The target is the PTS EIIB type-2 domain-containing protein.

Target sequence: MKKVNILFVCGAGLGSSFACQMAAEDVLSKLGINAKLDHSDISSAVSVKPDIIITAQNFKSQFEKFSVDPKQTTIVYLRNIVSKLEIEEKITPVLREKGVLA

Starting binder sequence: GDEQVQRIVEDISDIFVKVVERLGMRDEEAIRALLLSIIDNVLANRDDLSDEEKREIMRRLMEFFEEFARRRAQ

The predicted pose of the binder on its target:
Amino acid sequence: MKKVNILFVCGAGLGSSFACQMAAEDVLSKLGINAKLDHSDISSAVSVKPDIIITAQNFKSQFEKFSVDPKQTTIVYLRNIVSKLEIEEKITPVLREKGVLA
Amino acid sequence: GDEQVQRIVEDISDIFVKVVERLGMRDEEAIRALLLSIIDNVLANRDDLSDEEKREIMRRLMEFFEEFARRRAQ
Repeated sequence: MKKVNILFVCGAGLGSSFACQMAAEDVLSKLGINAKLDHSDISSAVSVKPDIIITAQNFKSQFEKFSVDPKQTTIVYLRNIVSKLEIEEKITPVLREKGVLA
Repeated sequence: GDEQVQRIVEDISDIFVKVVERLGMRDEEAIRALLLSIIDNVLANRDDLSDEEKREIMRRLMEFFEEFARRRAQ
């Protein structure tokens, strides 16, 4: 069974990234997904190579400058980083694409 | 709209409490900074909200924080 790696990068401060991670934990528990979760600032994210990056929409221009391999990593952009409804809506198709959700 | 404002306030306050509890945070200045960080991130992505709506969200969350901090001091 594949364990998906998810990195939360939702602001310069680690608090907002962790808040987003905790909202996502509730969603993943509901979906029955056991994932490896980490959070980081944007500058540290380049070395991690996760399966999924969860970030805020206002960082899109910064992430477009990264050399992220789209075959390795899918980036999810959130309007409300603590909205469980939005997180579930946007992460569900990605989890299916990664083969960890039917 | 007021329903959207209230939903955002609830999303933020619910997760804020969970983060404070999970991390065992005790420093009121750090806890306040956490709440402000979450608010700032959420509102930065909501160009669809008026300035009045954003001010109302901030006002409600600061009222929430005052009560949250008061209860912890008891």

All structures and outcomes here are computed rather than measured, with each edit judged by comparing the scores of predicted interfaces.

What does R22→H do in the binder's first helix, where arginine lies against target F18 and M22 and forms a salt bridge with E25? The variant is inferior by the score to the starting design, which remains the reference. It cannot be placed reliably on the target, but a shorter, mostly neutral histidine would probably lose the salt bridge.

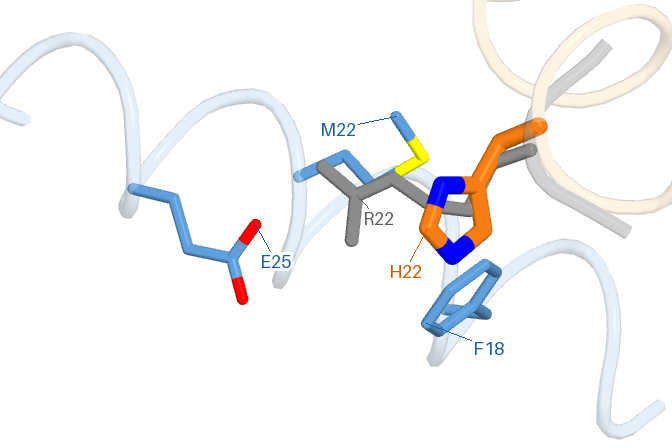
R22→H is shown with the old side chain in gray, the new one in orange, and target F18, M22 and E25 in blue. In every panel, a dashed line is a polar contact in that particular model; the text counts only contacts that most of the models share.

How does D11→F fare, given that this first-helix aspartate hydrogen-bonds to target N80 and touches V82? By the score, it is far inferior. The prediction gives no dependable pose, though phenylalanine's bulk and inability to make that bond are plausible causes.

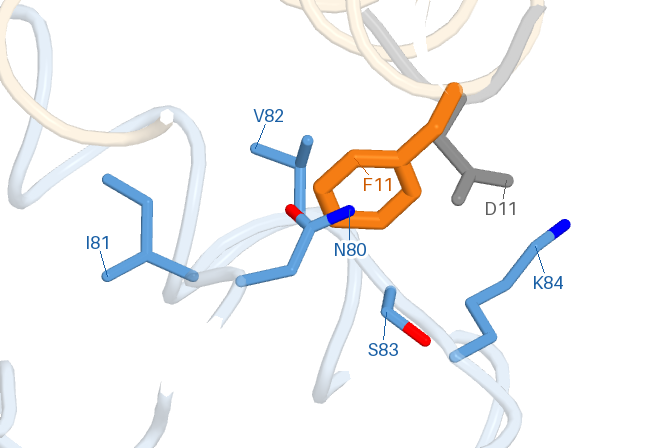
D11→F is shown near target N80 and V82, with the variant laid onto the earlier design's pose.

In the second helix, binder N41 hydrogen-bonds to the backbone of target C10 and touches I81, so what follows from N41→D? This step is superior by the score and becomes the reference. Aspartate sits against target G11 and S16, bonding to S16 and the A12 backbone, while binder V42 loses contact with target N80. The glycine-rich target loop likely offers backbone NH groups that suit a negative charge.

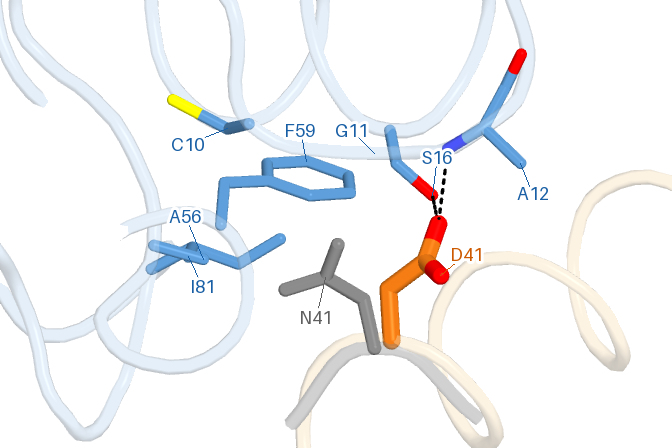
N41→D is shown with target C10, G11, A12, S16 and I81.

What about N45→F, one turn further along, where asparagine touches target Q57, N58 and R79 and hydrogen-bonds to the N58 side chain and the Q57 and N58 backbones? The result is inferior by the score. Phenylalanine keeps only a contact with target N58, suggesting that a ring cannot make up for the lost bonds.

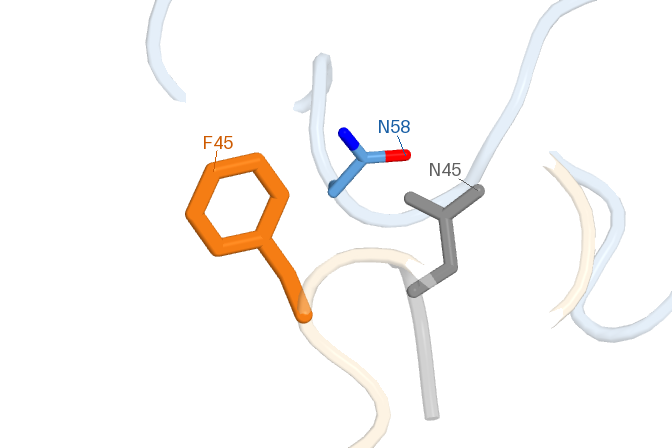
N45→F is shown beside target N58, with the old binder laid onto the new pose.

Binder K18, in the first helix, forms a salt bridge with target D26 but lies near the like-charged K84, so how does K18→Y turn out? It proves far inferior to the reference. Tyrosine rests on target M22, while binder R22 loses target F18 and binder N45 trades a bond to target N58 for one to the L78 backbone. The salt bridge apparently outweighs any repulsion.

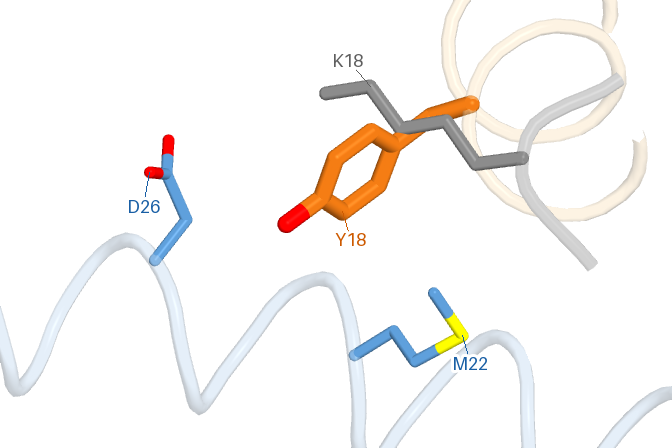
K18→Y is shown with target M22 and D26.

What happens when N45→L puts leucine in place of the asparagine bonded to target Q57 and N58? The score rates it inferior. Leucine meets target A56, N58 and R79 without hydrogen bonding, which again suggests that nonpolar contact is a poor exchange here.

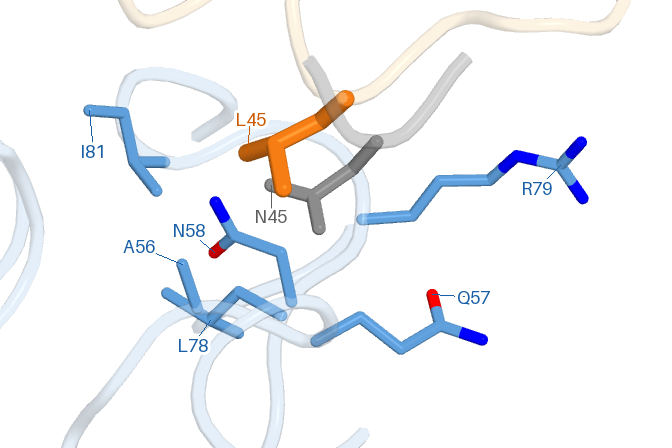
N45→L is shown among target A56, Q57, N58 and R79.

Binder L23, in the first helix, leans on target F18, so what does L23→F bring? The variant is inferior by the score. The new ring still touches target F18, but binder V19 and R22 no longer do, so its bulk may displace its neighbors.

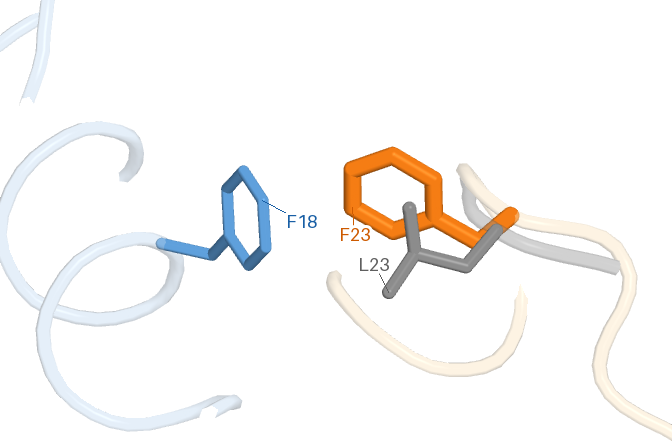
L23→F is shown next to target F18.

What comes of S37→E in the second helix, where serine bonds to target S16 only through its own backbone? The edit is superior by the score and joins D41 in the reference. Glutamate keeps that bond and settles against target G13, G15 and S16, hydrogen-bonding to their backbones. These residues lead into a target helix, whose exposed NH groups likely welcome a carboxylate.

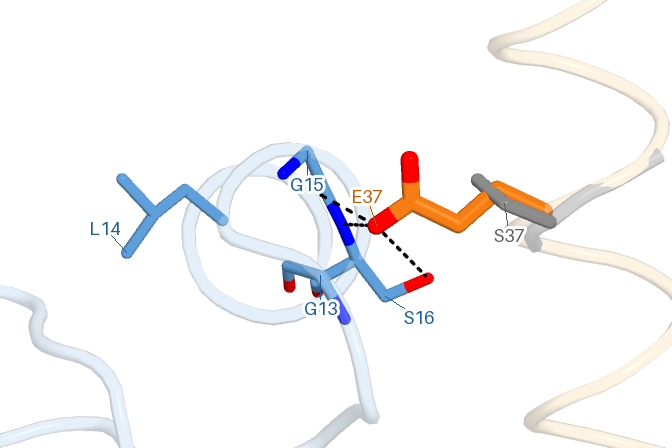
S37→E is shown with target G13, L14, G15 and S16.

Next door, binder I38 rests against target A19, so how does I38→T compare? By the score it is far inferior. Threonine only grazes target S16 and V82, and binder E37 loses its hold on target G15 and its own backbone's bond to S16. Isoleucine's nonpolar bulk probably helps seat the neighboring glutamate.

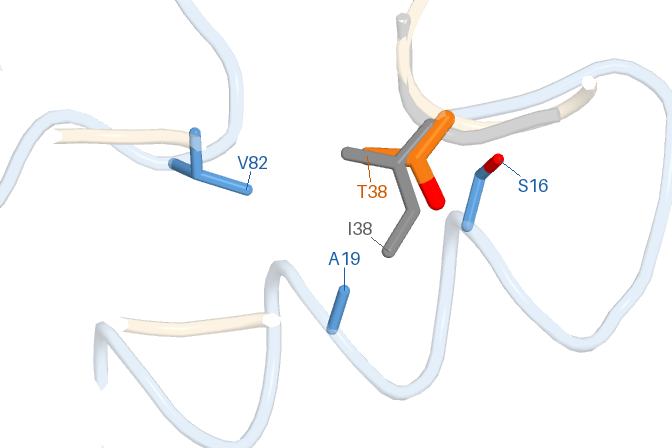
I38→T is shown near target S16, A19 and V82.

What if R22→M puts a long, neutral chain in place of the arginine that spans target F18, M22 and E25? This step is inferior to the reference. Methionine touches only target M22. As with histidine, the likely shortfall is the reach and charge needed to pair with target E25.

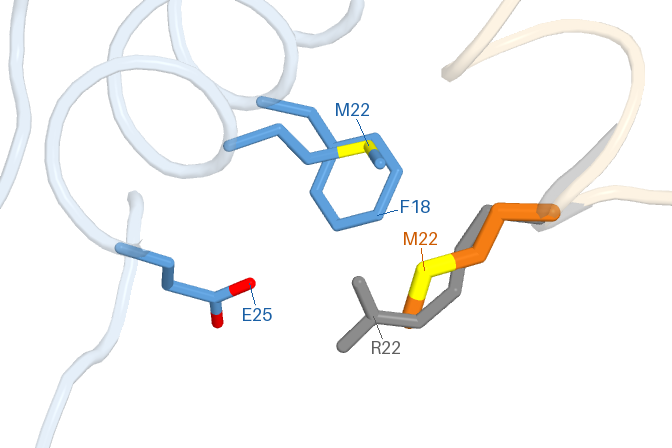
R22→M is shown with target F18, M22 and E25.

Binder V19, in the first helix, nestles among target F18, A19 and M22, so what is the effect of V19→K? The design comes out far inferior by the score. No trustworthy pose emerges, but burying a charge in this nonpolar patch would presumably be costly.

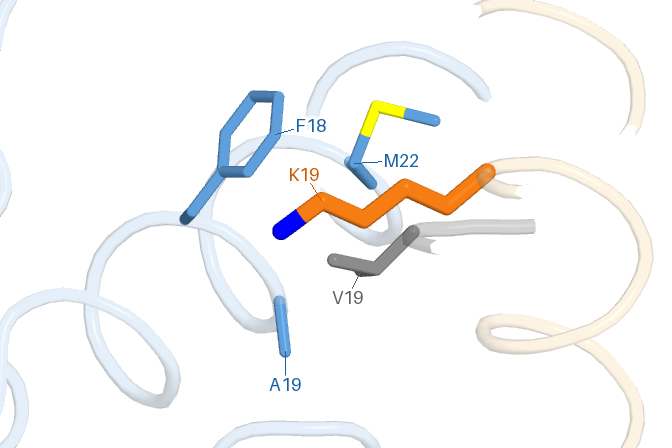
V19→K is shown with target F18, A19 and M22.

How does I15→F play out one turn earlier, where isoleucine contacts target A19, M22, A23 and V82? It is far inferior by the score. Phenylalanine loses target A19, keeps the others and reaches K84. So modest a change in contacts hardly explains the drop, though the ring may fit the space poorly.

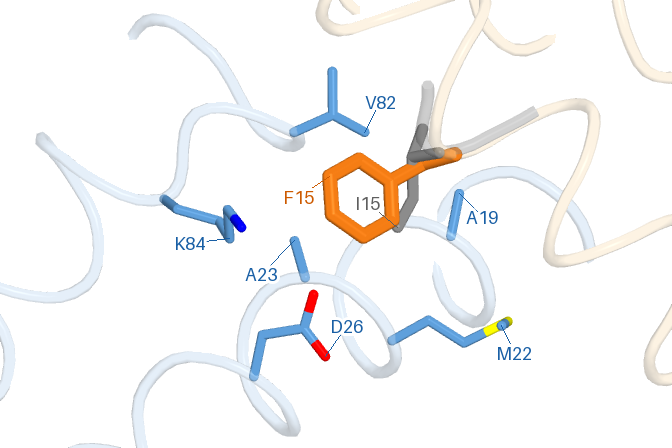
I15→F is shown among target A19, M22, A23, V82 and K84.

What does E37→A do to a binder whose glutamate bonds to the backbones of target G13, G15 and S16? Alanine is inferior by the score. Only the bond from its backbone to target S16 survives, as with the original serine, which supports a role for the carboxylate.

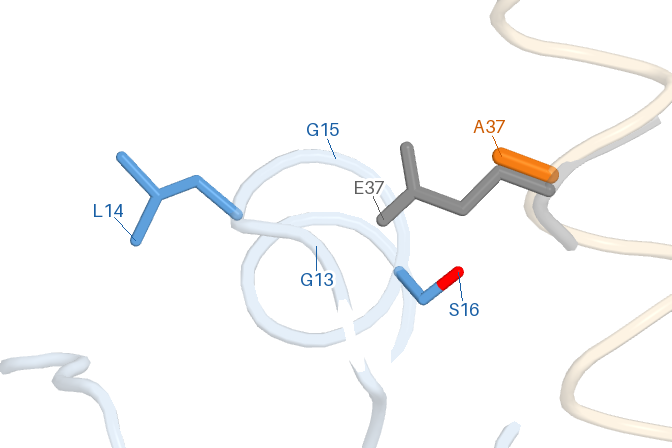
E37→A is shown beside target G13, L14, G15 and S16.

And what of E37→L, which offers those same target residues a larger nonpolar side chain? The score marks it far inferior. Leucine merely brushes target G15 and S16, and binder L34 loses its contact with G15. Nonpolar bulk against polar backbone seems more disruptive than the gap alanine leaves.

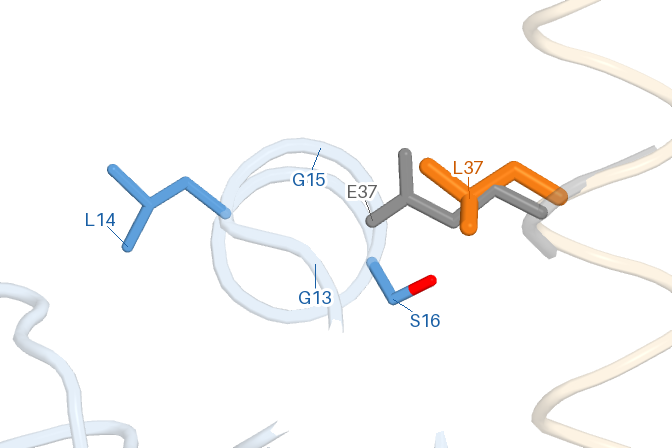
E37→L is shown beside target G13, L14, G15 and S16.

In the loop after the second helix, binder R46 sits near the positive charge of target R79, so where does R46→Y lead? The variant is superior by the score, and the reference now carries Y46 with E37 and D41. Tyrosine lies against target R79 and N80, and binder N45 gains a bond to the R79 backbone. Relief of repulsion and new packing may both contribute.

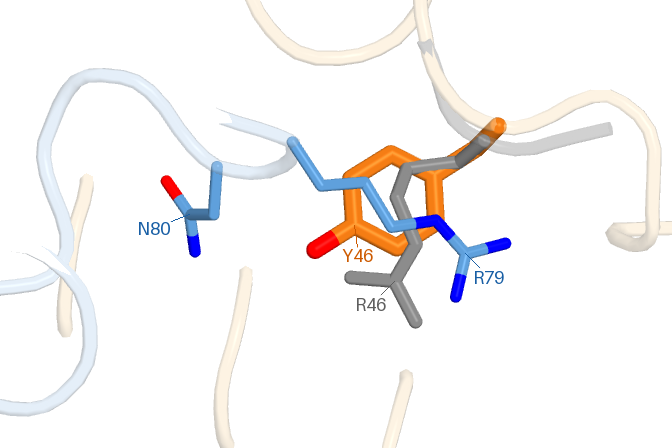
R46→Y is shown with target R79 and N80.

What results from D41→Y, where aspartate touches target G11 and bonds to S16 and the A12 backbone? This step is far inferior to the reference. Tyrosine bonds to the target G13 backbone and meets S16 and F59. Binder E37 changes how it bonds to target S16, and binder V42 loses target I81. The large, neutral ring probably suits this site less than a compact charge does.

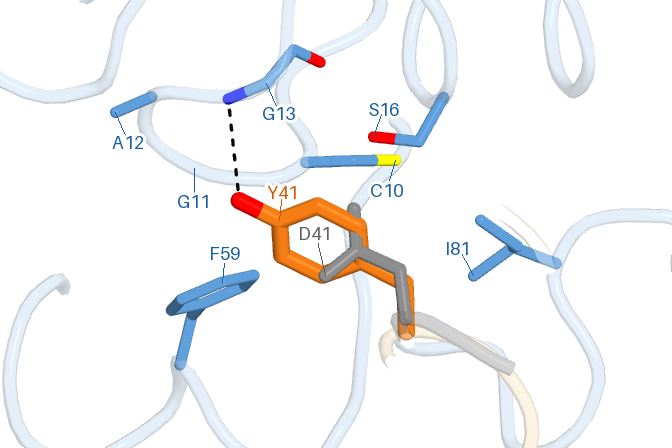
D41→Y is shown with target G11, A12, G13, S16 and F59.

Binder N45 now bonds to the side chain of target N58 and the backbones of N58 and R79, so what does lengthening it through N45→Q do? Glutamine is inferior by the score. It keeps the bonds to target N58 but swaps the R79 backbone for that of Q57, while binder D11 gains contact with target S83. These contacts do not clearly explain the result, though asparagine's length may fit better.

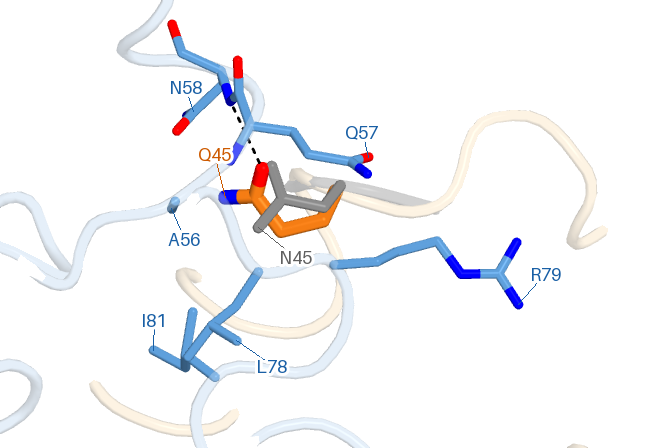
N45→Q is shown among target Q57, N58 and R79.

How does D41→L fare, replacing the aspartate bonded to target A12 and S16 with a nonpolar residue of similar shape? By the score, it is far inferior. Leucine touches target C10, F59 and I81 without hydrogen bonds. Binder E37 and V42 are affected as they are with tyrosine, and binder N45 loses its bond to target R79. With asparagine, tyrosine and leucine all trailing aspartate, negative charge appears to matter here.

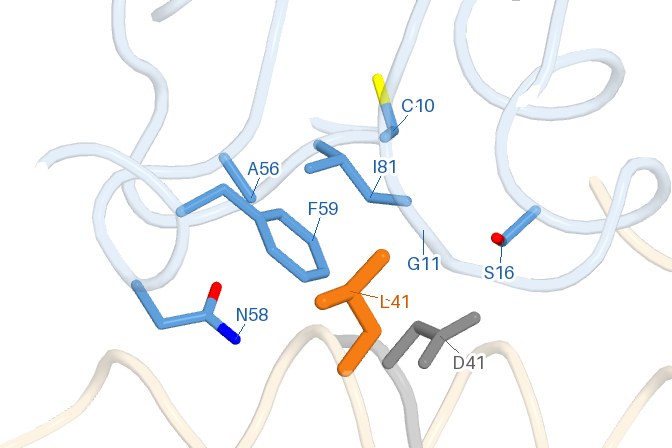
D41→L is shown with target C10, G11, S16, F59 and I81.

The best design overall carries S37→E + N41→D + R46→Y. It is far superior to the start by the score, and its interface is predicted with confidence.

Final binder sequence: GDEQVQRIVEDISDIFVKVVERLGMRDEEAIRALLLEIIDDVLANYDDLSDEEKREIMRRLMEFFEEFARRRAQ

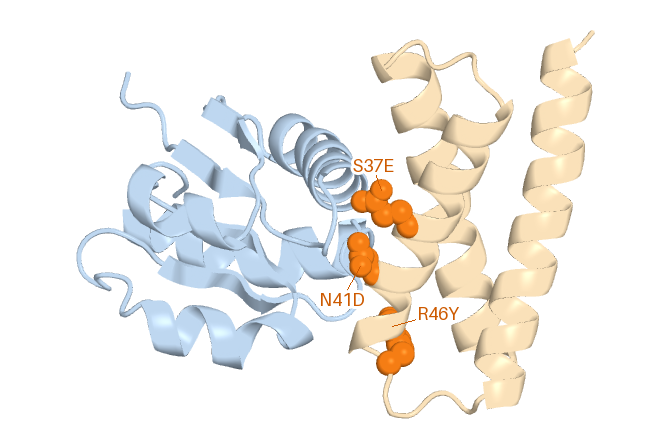
The final complex is shown with the target in pale blue, the binder in pale orange, and side chains that differ from the start as orange spheres.

The predictions favor a binder that presents carboxylates to the target stretch from G11 to S16, with glutamate at binder position 37, aspartate at 41 and the nonpolar I38 between them. Nearby, they favor asparagine at 45 for hydrogen bonds to target N58 and R79, and tyrosine over arginine at 46. On the first helix, they favor aliphatic I15, V19 and L23 against the target patch of F18, A19, M22, A23 and V82. Around that patch, binder D11, K18 and R22 serve as polar partners for target N80, D26 and E25, respectively.

The predictions disfavor aromatic rings at binder positions 11, 15, 18, 23, 41 and 45, lysine at 19 and threonine at 38. They also weigh against giving up either first-helix salt bridge or placing a neutral side chain at 37 or 41.